User: The target is a 6-phosphofructo-2-kinase domain-containing protein from Amniota.

Target sequence: MTNSPTLIVMIGLPARGKTYMSKKLTRYLNWIGVPTKVFNLGVYRREAVQSYKSYDFFRHDNKEAMKIRKQCALVALEDVKAYVTEDGGQIAVFDATNTTRERRDLILNFAKENAYKVFFVESVCDDPEVIAANILVGAECS

Starting nanobody, numbered sequentially like the target: DVQLVESGGGLVQPGGSLRLSCAASESISSILLLAWYRQGPGEQRELVAVIFRTGATHYADSVKGRFTISRDNAKNMVYLLMSNLRPEDTAVYYCNRSPNGPWGQGTQVTVSS

This is the structural model for those sequences.
Amino acid sequence: MTNSPTLIVMIGLPARGKTYMSKKLTRYLNWIGVPTKVFNLGVYRREAVQSYKSYDFFRHDNKEAMKIRKQCALVALEDVKAYVTEDGGQIAVFDATNTTRERRDLILNFAKENAYKVFFVESVCDDPEVIAANILVGAECS
Amino acid sequence: DVQLVESGGGLVQPGGSLRLSCAASESISSILLLAWYRQGPGEQRELVAVIFRTGATHYADSVKGRFTISRDNAKNMVYLLMSNLRPEDTAVYYCNRSPNGPWGQGTQVTVSS
Repeated sequence: MTNSPTLIVMIGLPARGKTYMSKKLTRYLNWIGVPTKVFNLGVYRREAVQSYKSYDFFRHDNKEAMKIRKQCALVALEDVKAYVTEDGGQIAVFDATNTTRERRDLILNFAKENAYKVFFVESVCDDPEVIAANILVGAECS
Repeated sequence: DVQLVESGGGLVQPGGSLRLSCAASESISSILLLAWYRQGPGEQRELVAVIFRTGATHYADSVKGRFTISRDNAKNMVYLLMSNLRPEDTAVYYCNRSPNGPWGQGTQVTVSS
């Protein structure tokens, strides 16, 4: 593995086993000695929602819900950076639900600013070992 | 565990101003969001203001335009600047990262003529 950290972005609907694959891939990479951590955007959003207990807040402003989601993504990316720079992380698996074009551009700009490699992985791949091999040689599983 | 201690409350006349402080026991620079809550007499605790690690803020409609939340990561402090205070702002104010607790003692703000 090169010294350039890698950001793996999981794409797909929750029903397609995206979170399951994220965990299996991460477990496998760690097992073979590549320090890897999952950053699940849903966990960040659930924490933020607890602070916004008012149901009226969410019912009255779809714009505010999108604002919260963006902030959670930005914080998660900052945590990716901390993991890589402070904790010796080599691979960060970014598990985001309903990734939009705007979210993908946000991630790509973040990676460009930090000189991270980026792989987008669709949940149609069944074998985490094949996915890991493709990542380590710089290929994307499709 | 981050310990958060509120201070800066007091008695103030309607239309007055106060600045509340929230001192953290450790770095707040990594915390997703920090928030001020308040609980008035006989009322449920309610969210007042939120500040994300990115600096983005949100306010309850009842305080929008009058209150300002800020954070100083270097000093491990969160602030709530309250302006144009009204009797209905009377409450114990709490700083927290999660509404599920643990809660500090809070700081009492009383707005009375």

Model: All structures and binding changes here are computed predictions, not laboratory measurements.

User: In the first round, would V50G in CDR2 be a gain or a loss for binding?

Model: A predicted loss. Neither version is placed reliably on the target, so contacts cannot explain it. The starting nanobody remains the template, the best design so far.

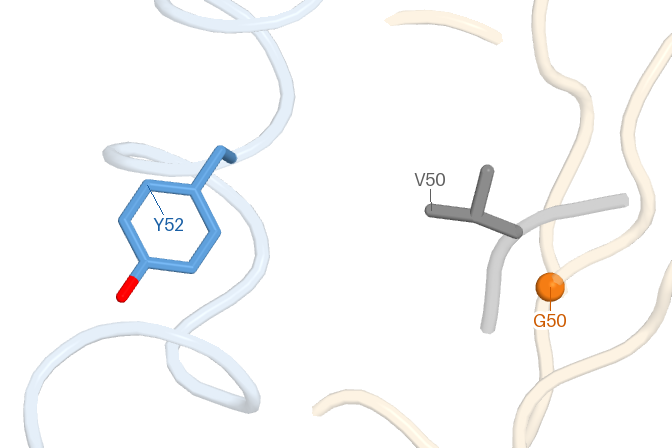
V50G near target Tyr52, with the old side chain gray, the new one orange and target residues blue. The close-ups each come from a single predicted structure, whose polar contacts are dashed; a bond that most other predictions lack is treated as absent in the text.

User: Does H58T in CDR2 make it a better binder?

Model: Yes, by prediction, and it becomes the template. A credible pose emerges, with binder Thr58 hydrogen-bonding to target Tyr52 and Glu64 and resting against Tyr52 and Phe57. Threonine's hydroxyl and methyl plausibly suit this mixed polar and aromatic patch.

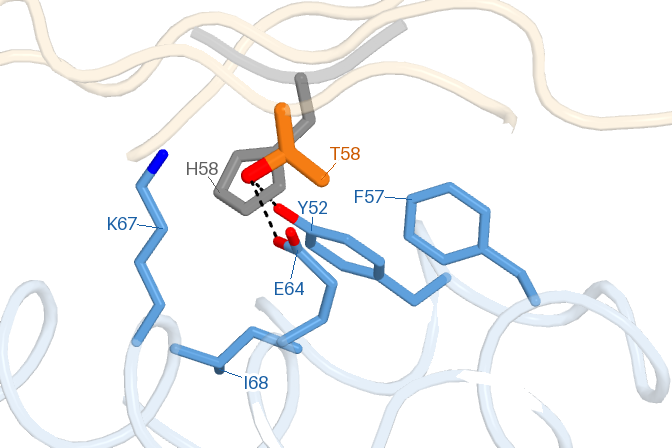
H58T with target Tyr52, Phe57, Glu64, Lys67 and Ile68.

User: Say P99A goes into CDR3. Gain, loss or no real change?

Model: A computed gain, carried forward. The proline lies against target Gln50, Ser51 and Lys53. Alanine keeps the Ser51 and Lys53 contacts and makes a backbone-to-backbone hydrogen bond with Gln50, possibly because it has the amide hydrogen that proline lacks.

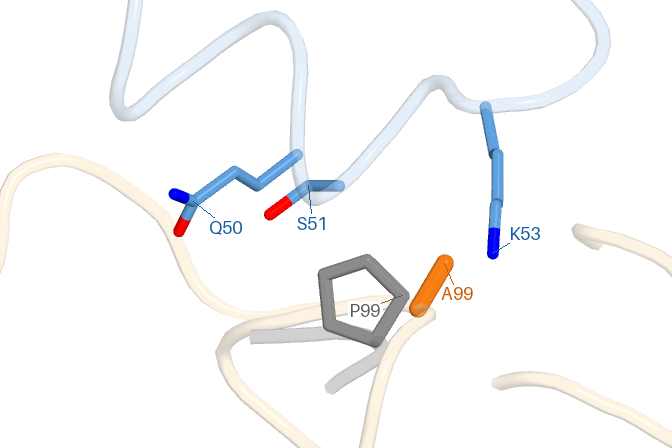
P99A with target Gln50, Ser51 and Lys53.

User: Quick check on L33G in CDR1: gain, loss or wash?

Model: A large predicted loss. Leucine sits against target Ala48 and Ser51, whereas glycine only grazes Ser51. Binder Phe52 also loses target Ile68, and binder Arg53 loses its bonds to Val75 and Glu78, suggesting that the leucine helps seat CDR2.

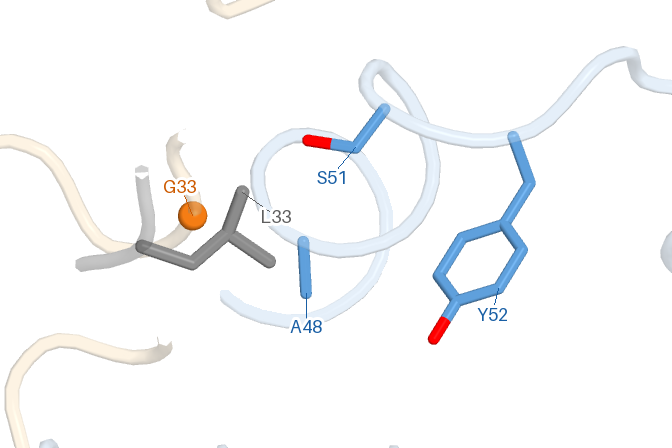
L33G with target Ala48, Ser51 and Tyr52.

User: Does the CDR3 variant R97G bind more tightly or more loosely than the template?

Model: More loosely, as modelled. The backbone hydrogen bond to target Ser51 survives, but the salt bridge to target Glu47 disappears, which probably accounts for the cost.

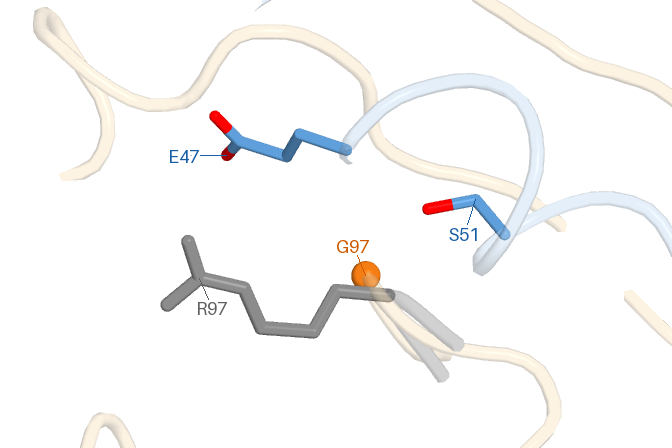
R97G with target Glu47 and Ser51.

User: If L32F in CDR1 were the only difference from the template, would binding stay the same?

Model: No, it is predicted to fall sharply. Leucine touches target Glu47, Ala48 and Val75, and phenylalanine reaches Tyr44 and Cys72 as well. The added contacts don't explain the drop, though the rigid ring may fit poorly between these helices.

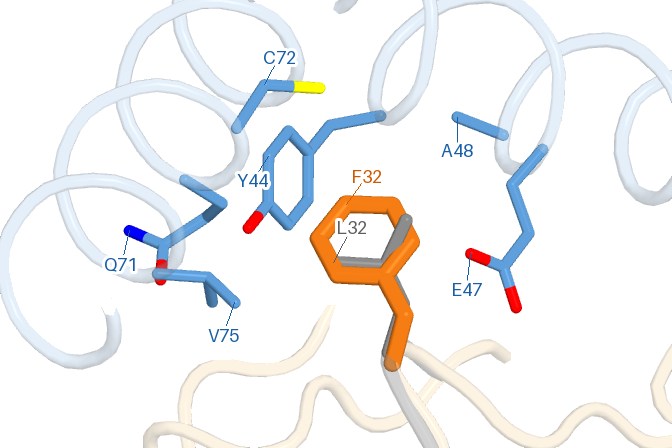
L32F with target Tyr44, Glu47, Ala48, Cys72 and Val75.

User: Would R97D be a gain or a loss?

Model: A large computed loss. Like glycine, aspartate keeps the backbone bond to target Ser51 and forfeits the salt bridge. It also brings negative charge toward target Glu47, and repulsion could be why it fares worse than glycine.

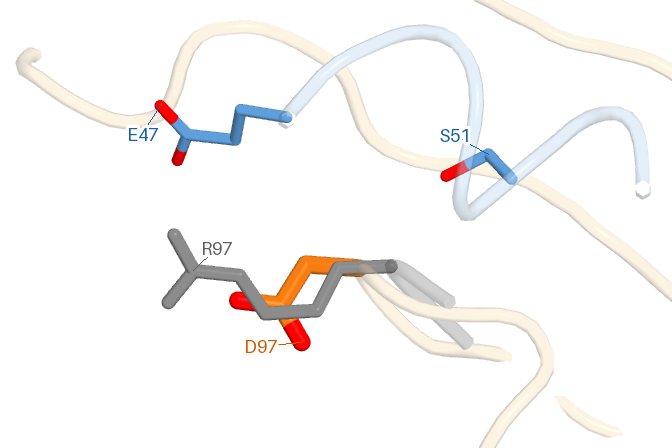
R97D with target Glu47 and Ser51.

User: Does T57R in CDR2 improve the binder?

Model: No, predicted binding is about the same, so the template keeps threonine. Either residue hydrogen-bonds to target Lys67 through its own backbone, which likely makes the side chain unimportant.

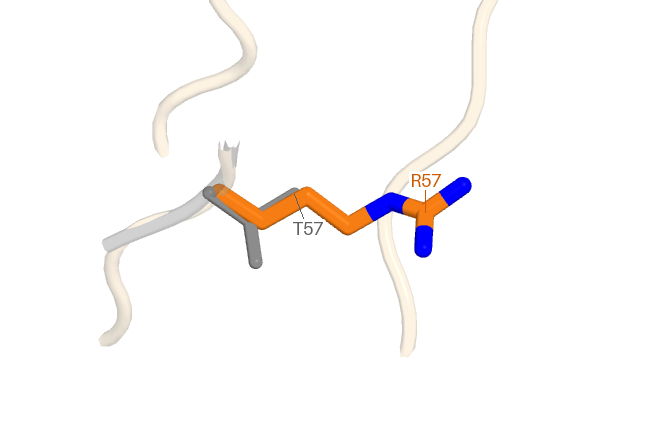
T57R, with no target residue near enough to draw.

User: Say V50I goes in. Gain, loss or no real change?

Model: No real change is predicted, and valine stays. Valine rests on target Tyr52, while isoleucine only brushes Ser51 and Tyr52. Binder Lys64 gains a salt bridge to target Glu64, but binder Arg97 and Ala99 lose contacts with target Ser51, so the effects may cancel.

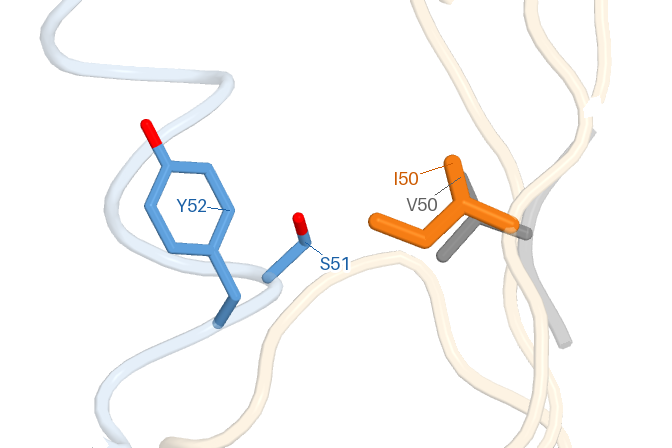
V50I with target Ser51 and Tyr52.

User: Quick check on F52W in CDR2: gain, loss or wash?

Model: A predicted gain, giving a new template. Phenylalanine touches target Ile68 and Gln71. Tryptophan keeps those, adds Ala48, Tyr52 and Cys72, and hydrogen-bonds to Tyr52. Its larger ring, with an NH donor, seems to bridge the helices better. Binder Thr58 also recovers its hydrogen bond and packing with target Tyr52, while binder Ala99 loses target Ser51.

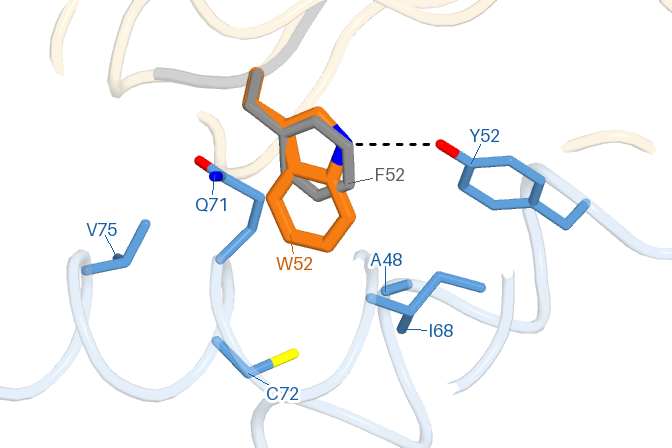
F52W with target Ala48, Tyr52, Ile68, Gln71 and Cys72.

User: Does W52E bind more tightly or more loosely than this template?

Model: Far more loosely, by prediction, and in a different pose. Tryptophan's contacts give way to a salt bridge with target Lys70 and contact with Leu74. A charged side chain apparently cannot replace the ring on that largely nonpolar patch.

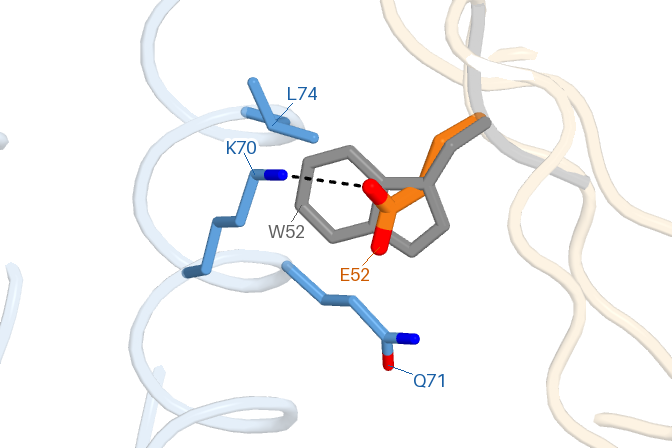
W52E with target Lys70, Gln71 and Leu74, the old binder overlaid on the new pose.

User: With only R53K changed, in CDR2, would binding remain the same?

Model: No, it is expected to decrease. Arginine pairs with target Glu78 and Asp79, lies against Val75 and hydrogen-bonds to its backbone. Lysine keeps only the Asp79 bridge and Val75 packing, probably because its amine cannot span as many partners as arginine's guanidinium. Binder Leu47 and Thr58 also lose target Phe57.

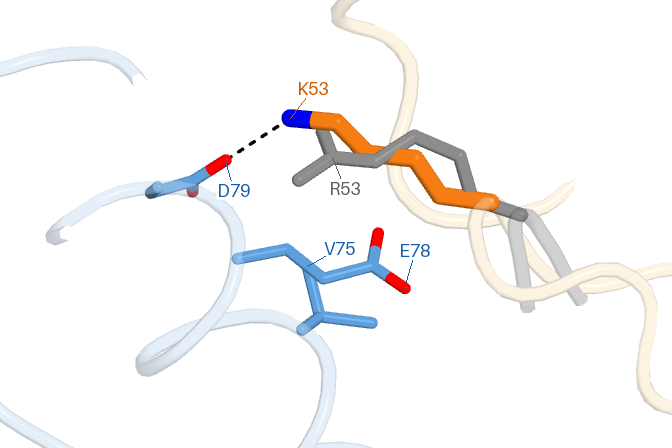
R53K with target Val75, Glu78 and Asp79.

User: Would S98G in CDR3 be a gain or a loss?

Model: Neither, as computed, so serine stays. Both residues merely skim target Gln50 and Ser51, leaving little contact to lose.

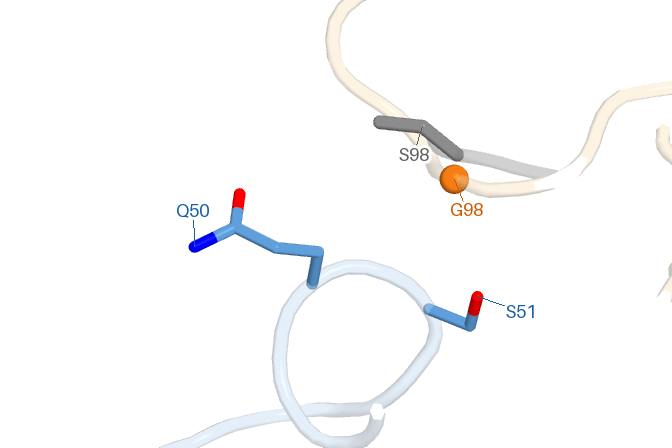
S98G with target Gln50 and Ser51.

User: Does T54A in CDR2 make a better binder?

Model: No, a much worse one in the prediction. Threonine hydrogen-bonds to target Gln71, while alanine, lacking the hydroxyl, hardly reaches Gln71, Val75 or Glu78. Binder Leu47 and Thr58 also slip off target Phe57, and Thr58 loses its packing against Tyr52, so that hydrogen bond may steady the wider interface.

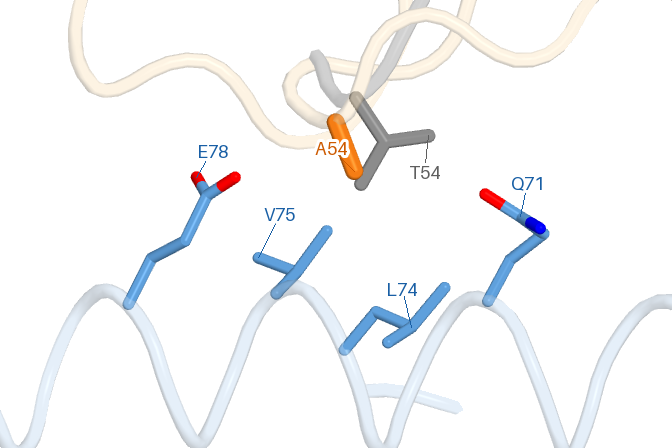
T54A with target Gln71, Leu74, Val75 and Glu78.

User: Suppose S98T is introduced. Gain, loss or no real change?

Model: No real change in modelled binding, and the template stands. Threonine, like serine and glycine, makes only glancing contact with target Gln50 and Ser51, so these small residues appear interchangeable here.

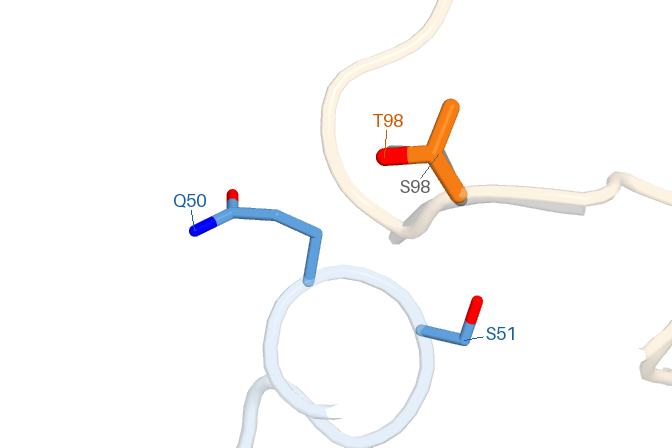
S98T with target Gln50 and Ser51.

User: And T57I: gain, loss or wash?

Model: A predicted wash, not carried forward. The backbone bond to target Lys67 persists, whether the side chain is polar, charged or now hydrophobic.

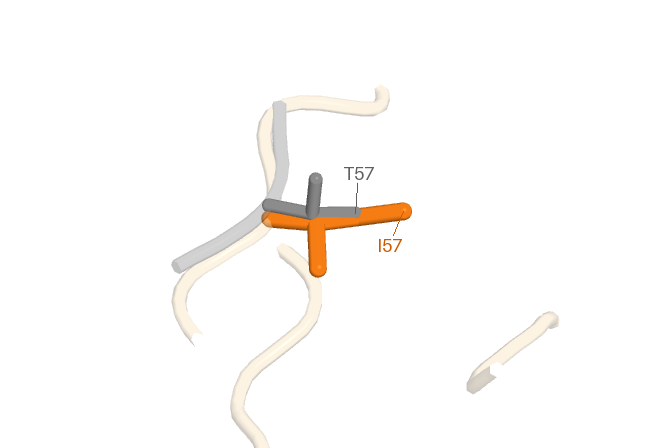
T57I, with no target residue near enough to draw.

User: On the current template, does L32F bind more tightly or more loosely?

Model: Far more loosely again, by prediction. Both residues touch target Tyr44, Glu47, Ala48 and Val75. Binder Ala99 regains target Ser51, but packing is lost between binder Arg53 and target Val75, and between binder Thr58 and target Tyr52. The bulkier ring may nudge the interface out of place.

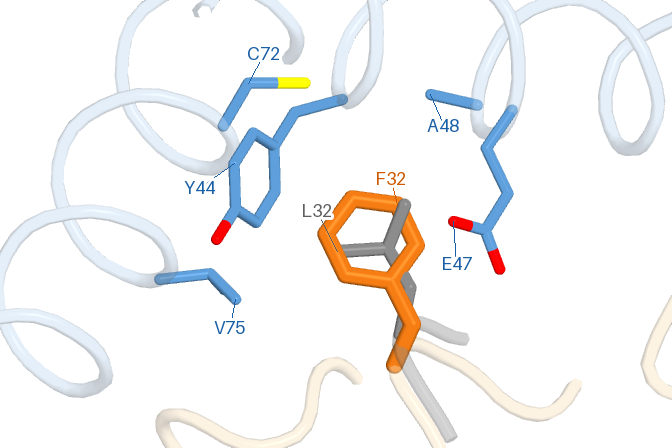
L32F with target Tyr44, Glu47, Ala48, Cys72 and Val75.

User: Which design is best overall?

Model: H58T+P99A+F52W is predicted to bind far better than the start, with moderate confidence in its modelled interface.

Final sequence: DVQLVESGGGLVQPGGSLRLSCAASESISSILLLAWYRQGPGEQRELVAVIWRTGATTYADSVKGRFTISRDNAKNMVYLLMSNLRPEDTAVYYCNRSANGPWGQGTQVTVSS

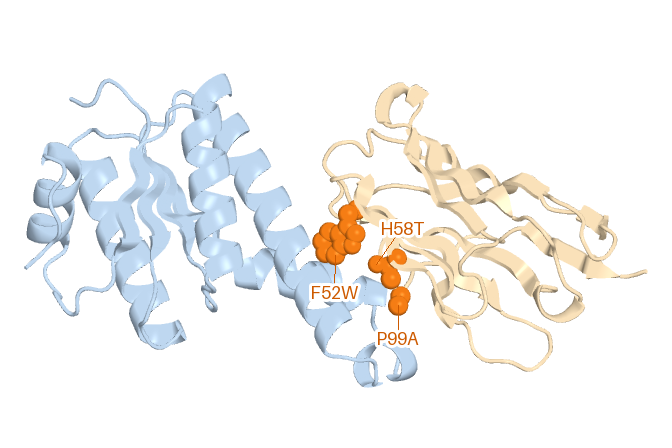
The final complex, with the target pale blue, the binder pale orange and side chains that differ from the start as orange spheres.

User: What does this target want from a binder?

Model: The predictions favor a CDR2-led grip on a mostly helical surface. Binder Trp52 supplies a large, hydrogen-bonding aromatic among target Ala48, Tyr52, Ile68, Gln71 and Cys72. Small hydroxyl side chains flank it, with binder Thr54 bonding to target Gln71 and binder Thr58 to target Tyr52 and Glu64. Arginines meet the acidic edges, binder Arg53 at target Glu78 and Asp79 and binder Arg97 at target Glu47.

They also favor leucines at binder positions 32 and 33, around target Ala48, and alanine over proline at 99 for backbone pairing with target Gln50. Binder Tyr37, Leu47, Ala56 and Asn100 make contacts too, but their importance is untested. Binder positions 57 and 98 tolerate the changes tried, and 50 accepts isoleucine.

In the binder, the predictions argue against phenylalanine at 32, glycine at 33 or 97, acidic residues at 52 or 97, lysine at 53 and alanine at 54. Glycine at 50 is disfavored too, though without a reliable pose behind that result.